# Reworking a nanobody against a bacterial WGR domain-containing protein

The target was a bacterial WGR domain-containing protein, possibly a single domain of it: MDFEQAPDSFGYIVFDRTDREADARRFYMIAWQSTLLDDGAVVRVFGRKGRWKRIITTPYPSLQAAWPLIRATVKTRLRHQYRIVESG

The starting nanobody, numbered sequentially rather than by an antibody scheme: QVQLQESGGGLVQPGGSLRLSCAASGSISGINVMGWYRQVPGKERELVATILPKGTTRFADSARGRFTISRGNAKNTVYLQMNNLKPEDTAVYYCWSLIISGGTEETWGQGTQVTVSS

Predicted starting complex, target first:
């Protein structure tokens, strides 16, 4: 996967990490939600023990501007043994 | 805004089955994650099952293998099929929705009681 250049569009990725330890059911979602213009927000949703507890919304003027955060988030989740379970 | 309406709760004997339904109404656009939580008095709500926009399902350990979650034809209705029910499944079950559309909107239903007792 080429992470260096922002794609023309991005929907969402959902990750989880299962079956390793006492709190193994961790999840993480990252989404891009744009307006009718180029600007939008990165929405990150995550939690432990099956709870969707945390929502962080970060505005950006474009997907291109947001891409470094999205790329870093994907790399970090994969490095920490999360697996992608759905994307759109 | 989205409104959620649950139905299907009740009293059932151990080993029995129940099917819960949740109808979502109102404006739904963007990314919609739906699911079910449950709450025993004196404890926090806990996630039971989630269904992602493309149909991927996820379950708490206590539900895995006994419960299934699905969306209806219009994708605005979610079902929880609960089989082989146990007394520890007794709780108020809440439909839950997270909609991501420029911002986030978390919505809860009113809850439906499930009681598993001899």
């Amino acid at each position: 996967m080429d992470f260096e250049q922002a794609p023309d569009s991005f929907g969402y990725i959902v990750f989880d990490r299962t079956d390793r330890e006492a709190d193994a059911r961790r999840f993480y979602m990252i989404a891009w939600q744009s307006t009718l213009l180029d600007d939008g927000a990165v929405v990150r949703v995550f939690g432990r023990k099956g709870r969707w507890k945390r929502i962080i919304t970060t505005p950006y003027p474009s997907l291109q501007a947001a891409w470094p955060l999205i790329r870093a988030t994907v790399k970090t989740r994969l490095r920490h043994q999360y697996r992608i379970v759905e994307s759109g | 805004q989205v409104q959620l309406q649950e139905s299907g709760g009740g009293l059932v004997q151990p080993g029995g089955s129940l099917r819960l339904s949740c109808a979502a109404s109102g404006s739904i656009s963007g990314i919609n994650v739906m699911g079910w939580y449950r709450q025993v008095p004196g404890k926090e709500r806990e996630l039971v099952a989630t269904i992602l926009p493309k149909g991927t399902t996820r379950f708490a350990d206590s539900a895995r293998g006994r419960f299934t979650i699905s969306r209806g034809n219009a994708k605005n209705t979610v079902y929880l099929q609960m089989n082989n029910l146990k007394p520890e499944d007794t709780a108020v079950y809440y439909c839950w929705s997270l909609i991501i559309s420029g911002g986030t909107e978390e919505t809860w239903g009113q809850g439906t009681q499930v009681t598993v007792s001899s």

Every structure and effect described here came from computational prediction, and none was measured.

## 1. I100S

We begin with I100S, which was classed as strongly affinity-reducing in the prediction. In the starting design, this CDR3 isoleucine lay against the target's M29, Q33 and V43. With serine there, the complex could not be modelled reliably, so we have no new contacts to inspect. A small polar side chain was probably poor cover for that largely greasy patch. The starting design remained the incumbent.

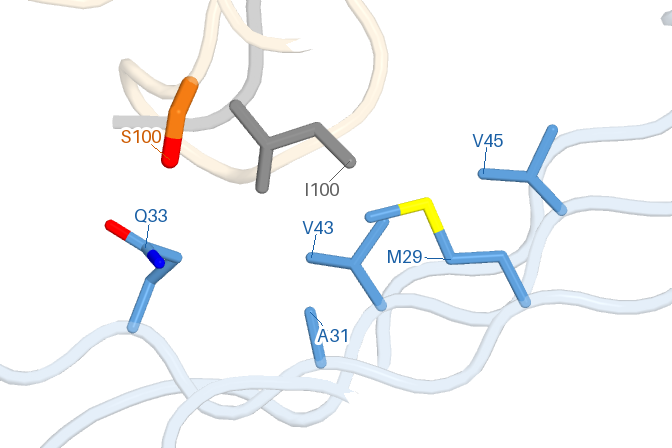
I100S laid onto the earlier pose beside target M29, A31, Q33, V43 and V45, with the old side chain gray, the new one orange and target residues blue. Each close-up shows one of several predicted models, with close polar atoms joined by dashes; the text counts only contacts that most of the models share.

## 2. W96G

For W96G, the call was much weaker predicted binding than the incumbent's. The tryptophan, at the base of CDR3, had rested against the target's W52, and the glycine candidate found no dependable placement. Removing so large a ring could have cost that contact, the support it gave the binder's own loop, or both. The tryptophan stayed.

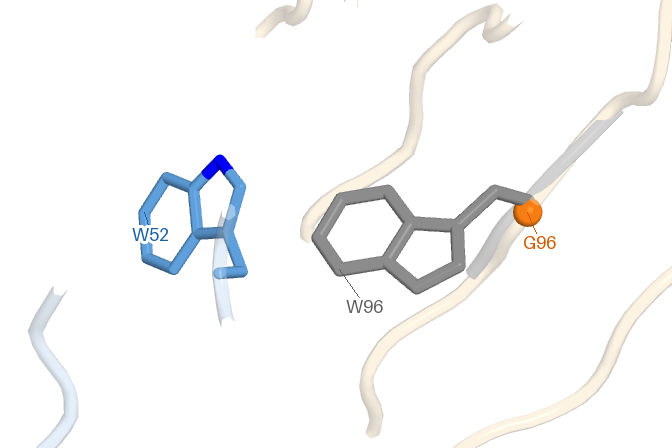
W96G laid onto the earlier pose, with target W52.

## 3. G102R

At first look, G102R seemed to help predicted binding. The CDR3 glycine had only grazed the target's Q33, whereas arginine reached its L36. Over in CDR2, the binder's G55 also gained a backbone hydrogen bond to target E86. No salt bridge appeared for the arginine, so its length may have mattered more than its charge. This candidate became the incumbent.

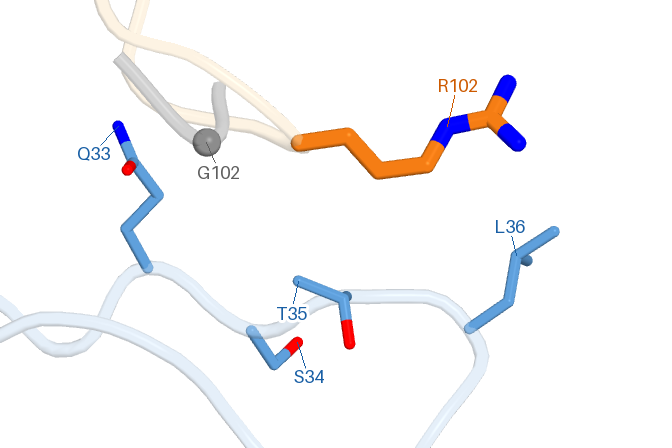
G102R with target Q33, S34, T35 and L36.

## 4. T104V

With T104V built in, the target was predicted to find the binder about as tight a partner as before. The CDR3 threonine had touched target I55 and formed a hydrogen bond with target Q33. Valine, similar in shape but lacking the hydroxyl, kept only the I55 contact. The hydrogen bond was apparently worth little, and the replacement was not kept.

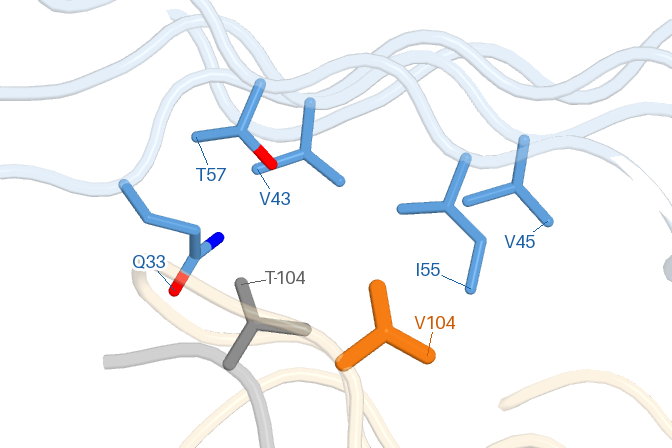
T104V with target Q33, V43, V45, I55 and T57.

## 5. G55L

Carrying G55L, the binder was expected to bind far less readily. This CDR2 glycine had made a backbone hydrogen bond to the target's E86, and with leucine no trustworthy complex emerged. A bulky side chain may have crowded the turn or disfavored the shape it needed beside the target's strand. The incumbent stood.

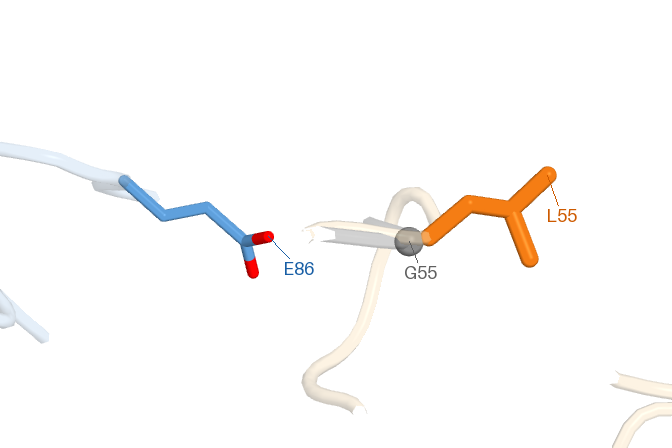
G55L laid onto the earlier pose, with target E86.

## 6. I100V

The prediction put I100V in the affinity-enhancing class. In the incumbent, the isoleucine had contacted target M29, A31, Q33 and V43. Valine held on to M29 and V43, gave up A31 and Q33, and picked up V45.

Think back to serine at this position. Both replacements were smaller than isoleucine, but only valine remained hydrophobic and branched. The patch seemed to favor a compact nonpolar group that could settle among its methionine and valines. The incumbent became G102R+I100V.

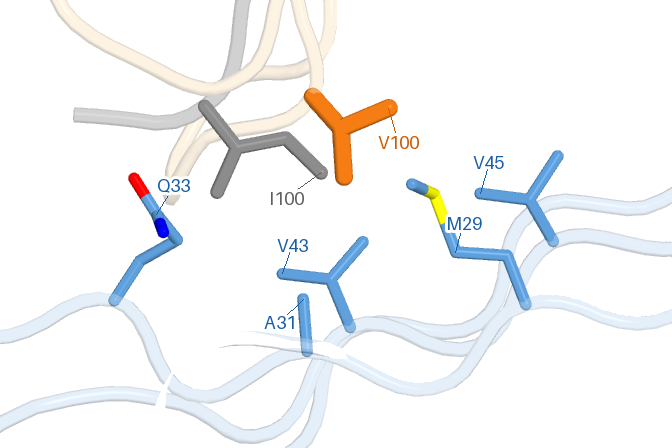
I100V with target M29, A31, Q33, V43 and V45.

## 7. T104V

On this new background, the call for T104V was essentially unchanged predicted binding. Threonine and valine both leaned on the target's I55, which suggested again that the hydroxyl was optional. Elsewhere, the salt bridge from binder D61 to target R25 dropped out with no evident net cost. Threonine was retained.

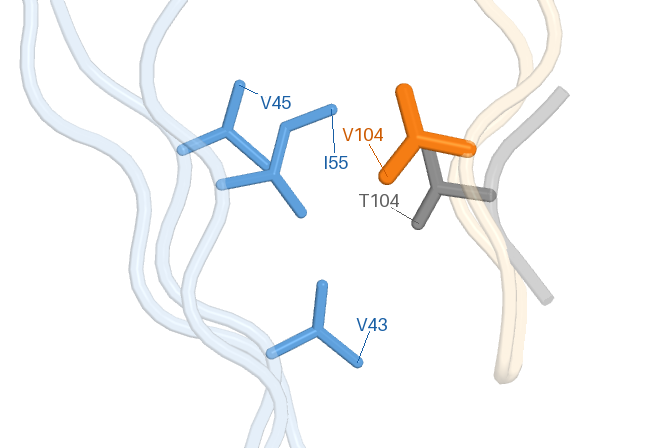
T104V with target V43, V45 and I55.

## 8. R58L

A quick look at R58L suggested a neutral effect on modelled binding. The CDR2 arginine had formed a salt bridge with target D16, but it also sat near the like charge of target R25. Leucine gave up both the attraction and the repulsion, and touched target K49 instead.

The binder's L98 and E106 gained contacts with target K53, while its V33, Y37 and E44 lost theirs with target W52, G50 and R51, respectively. These exchanges may simply have cancelled, and the incumbent was unchanged.

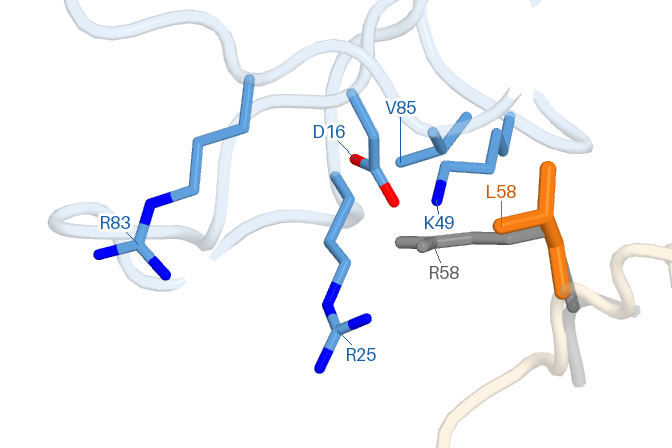
R58L with target D16, R25, K49, R83 and V85.

## 9. G55S

Given G55S, the target was expected to meet an essentially unchanged partner. In this incumbent the glycine only brushed target E86, and serine did the same. Set beside the leucine result, that suggested the CDR2 turn had room for a small side chain but not a bulky one. Glycine stayed in place.

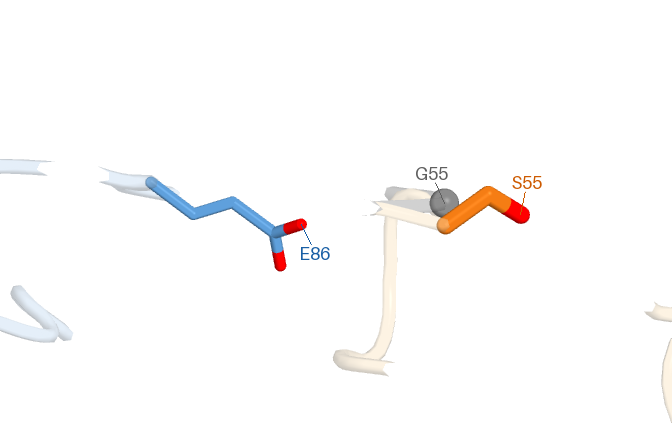
G55S with target E86.

## 10. R58Y

With R58Y, the binder was predicted to bind much as before. Tyrosine replaced arginine's salt bridge to target D16 with a hydrogen bond, and laid its ring against target R25 and F27. The binder's L52 gained contact with target W52, while its D61 lost the salt bridge to R25. An aromatic ring could apparently stand in for arginine here, but this one brought no net gain and was not adopted.

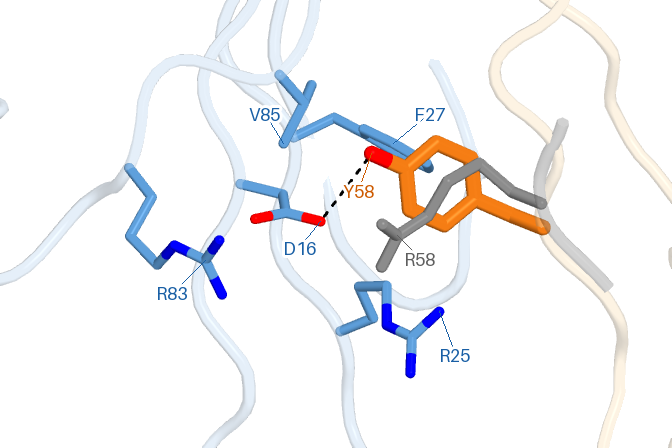
R58Y with target D16, R25, F27, R83 and V85.

## 11. L52F

L52F fell into the affinity-reducing class of predictions. The CDR2 leucine had sat against target V14 and E86. Phenylalanine kept V14 and reached target F27, but left E86, and the whole binder shifted.

The binder's V33 moved from target W52 to M29, its W96 and L98 found target K53 and V45, and its Y37 and L47 lost their hold on target G50. The ring was plausibly too large to fit without displacing its neighbors, so leucine remained.

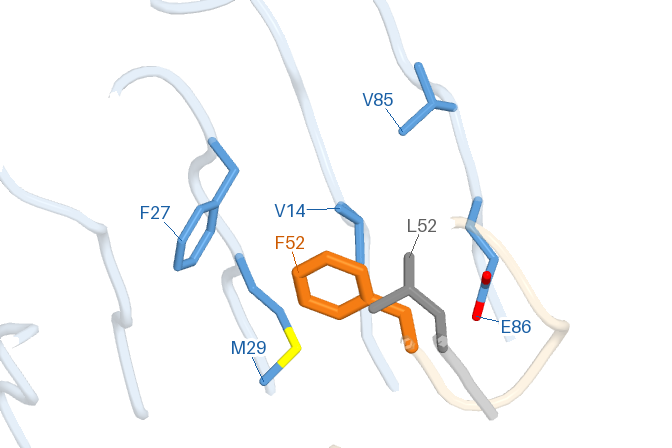
L52F with target V14, F27, M29, V85 and E86.

## 12. R58W

For R58W, the call was improved predicted binding relative to the incumbent. Arginine's salt bridge to target D16 went, along with its unfavorable approach to target R25. Tryptophan spread across target V14, F27 and K49 while still offering D16 a hydrogen bond. The binder's L98 and E106 engaged target K53, its V33 and W96 left target W52, and its Y37 lost a hydrogen bond to the backbone of target G50.

Why tryptophan? Leucine and tyrosine had also removed the repulsion, leucine had brought the same K53 contacts, and tyrosine had bonded to D16. The likely difference was a broader ring that covered the nonpolar surface and satisfied the aspartate at once. The incumbent became G102R+I100V+R58W.

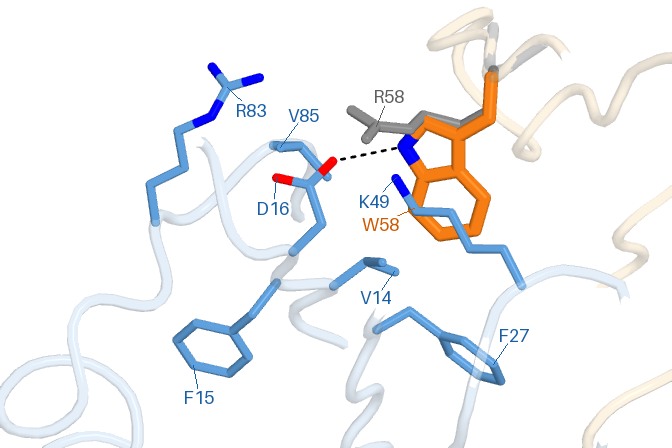
R58W with target V14, F15, D16, F27, K49, R83 and V85.

## 13. G30D

On a first pass, G30D seemed neutral for predicted binding. This CDR1 glycine had only skimmed target Q33, and aspartate made no lasting contact with the target. The binder's R102 also lost touch with target G40. Position 30 appeared to lie at the fringe, where a charge had little to gain or disturb, and the replacement was set aside.

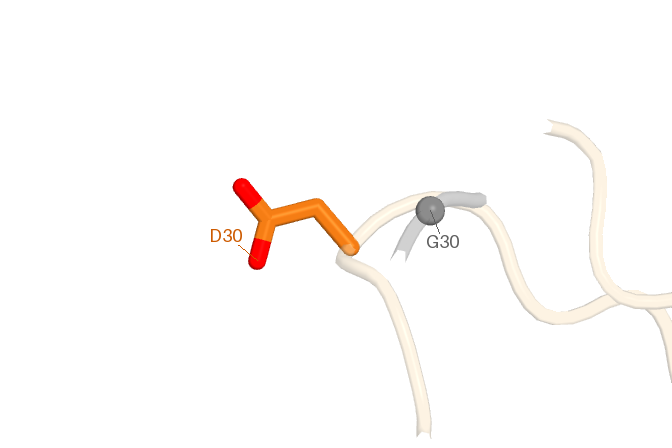
G30D with the old binder laid onto the new pose, and no target residue close enough to be drawn.

## 14. R102G

With R102G, the target was predicted to find a far looser partner. By this stage the CDR3 arginine lay along target Q33, T35, G40 and A41. Glycine made only glancing contact with target Q33, A41, V43 and T57, and the binder's V100 lost target V45.

This reversal supported the earlier result at the same position. The long side chain probably both covered surface and steadied the loop, helping to seat its neighbor. Arginine was kept.

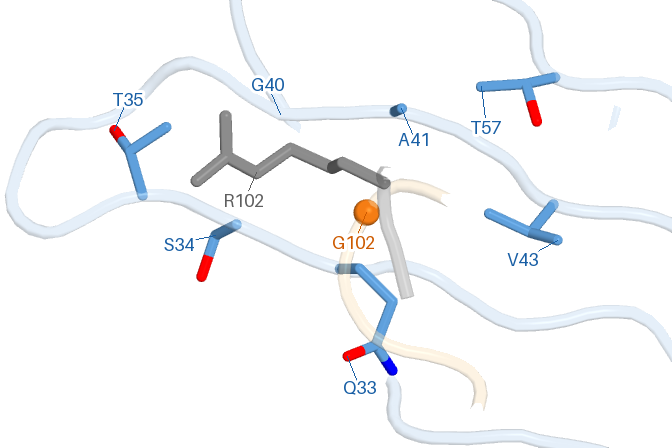
R102G with target Q33, S34, T35, G40, A41, V43 and T57.

## 15. P53D

Once it carried P53D, the binder was expected to bind much less readily. The CDR2 proline had rested against the target's Y12, and the aspartate candidate gave no reliable bound structure. Proline offers an aromatic ring a nonpolar face and also restrains the backbone. Aspartate would do neither, and might place a negative charge uncomfortably near target E86. The incumbent held.

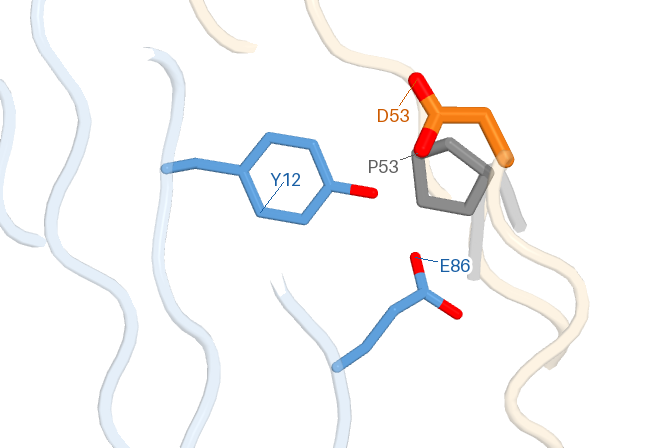
P53D laid onto the earlier pose, with target Y12 and E86.

## 16. T56V

T56V was classed as sharply affinity-reducing in the model. This CDR2 threonine had nestled against target V85 and E86, hydrogen bonding to the backbone of V85 and to E86 through both its side chain and its own backbone. With valine, the binder could not be placed with any certainty.

The same swap had been harmless at binder position 104. Since valine roughly preserves threonine's shape, the hydroxyl was most likely what mattered here. Threonine stayed.

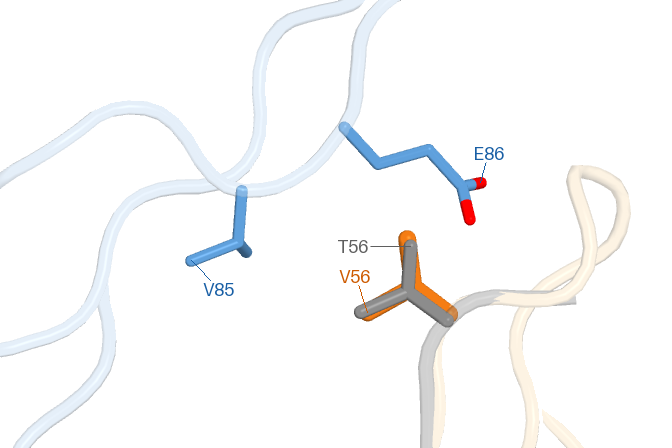
T56V laid onto the earlier pose, with target V85 and E86.

## 17. E106W

The call on E106W was weakened predicted binding. The CDR3 glutamate had formed a salt bridge with target K53, and tryptophan could only lie against that lysine. The binder's Y37 also lost contact with target G50, and its W58 lost the hydrogen bond to target D16. Added bulk seemed a poor substitute for the charge pair, and the candidate was dropped.

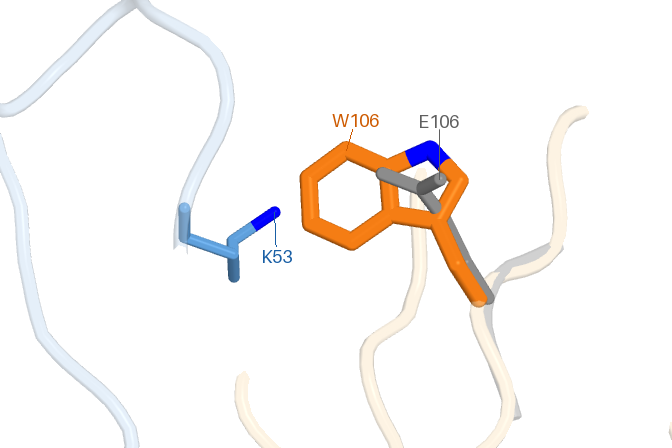
E106W with target K53.

## 18. K54L

In the model, K54L looked binding-neutral. The CDR2 lysine had touched target E86 and S87, with a hydrogen bond to the backbone of S87. Leucine lost the S87 contacts but preserved the contact with E86, including the bond made by the binder's backbone. The binder's R102 also slipped off target G40. The main chain appeared to matter more than the side chain here, and the incumbent remained.

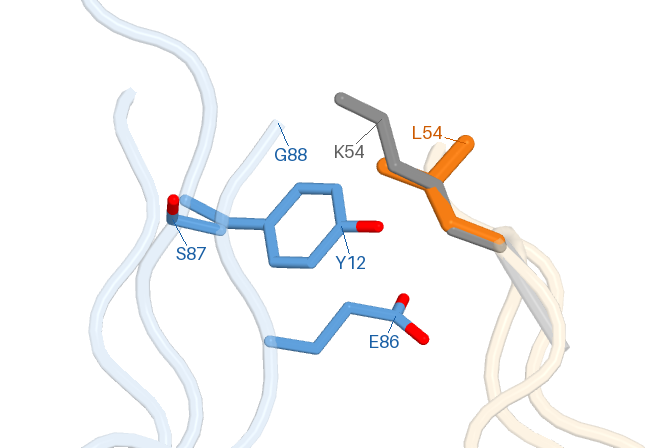
K54L with target Y12, E86, S87 and G88.

## What the predictions favored

The best design overall was G102R+I100V+R58W. It had a confidently modelled interface and was predicted to bind far better than the starting nanobody.

Its sequence was: QVQLQESGGGLVQPGGSLRLSCAASGSISGINVMGWYRQVPGKERELVATILPKGTTWFADSARGRFTISRGNAKNTVYLQMNNLKPEDTAVYYCWSLIVSRGTEETWGQGTQVTVSS

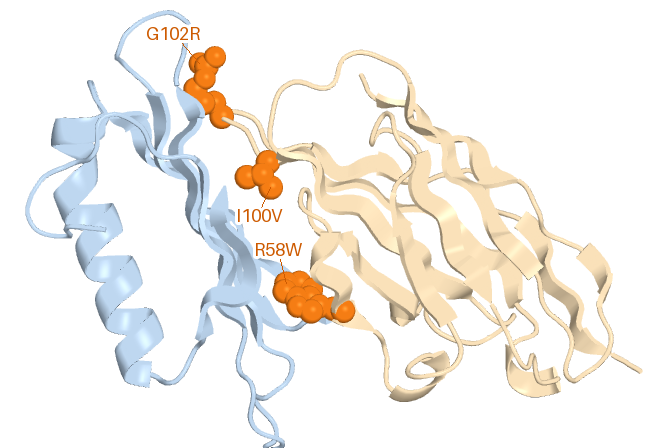
The whole final complex, with the target pale blue, the binder pale orange and the side chains that differ from the start shown as orange spheres.

So what did this target want? Along its V85 to S87 strand, the predictions favored hydrogen bonds from CDR2, made by the backbone of binder residues 54 to 56 and the hydroxyl of T56. That loop did best with a small residue at 55, proline at 53 against target Y12, and leucine at 52 against target V14. At binder position 58, the preference was for tryptophan, covering target V14, F27 and K49 while bonding to D16.

In CDR3, the predictions favored a compact hydrophobic residue at 100 for target M29, V43 and V45, a long arginine at 102 along target Q33, T35, G40 and A41, and glutamate at 106 opposite target K53. Tryptophan at 96 also looked worth keeping, although its contact with target W52 had gone by the end. Binder positions 30, 54 and 104 tolerated the replacements tried.

The changes to avoid, by these predictions, were extra bulk at binder positions 52, 55 and 106, a small polar residue at 100, a negative charge at 53, glycine at 96 or 102, and loss of the hydroxyl at 56.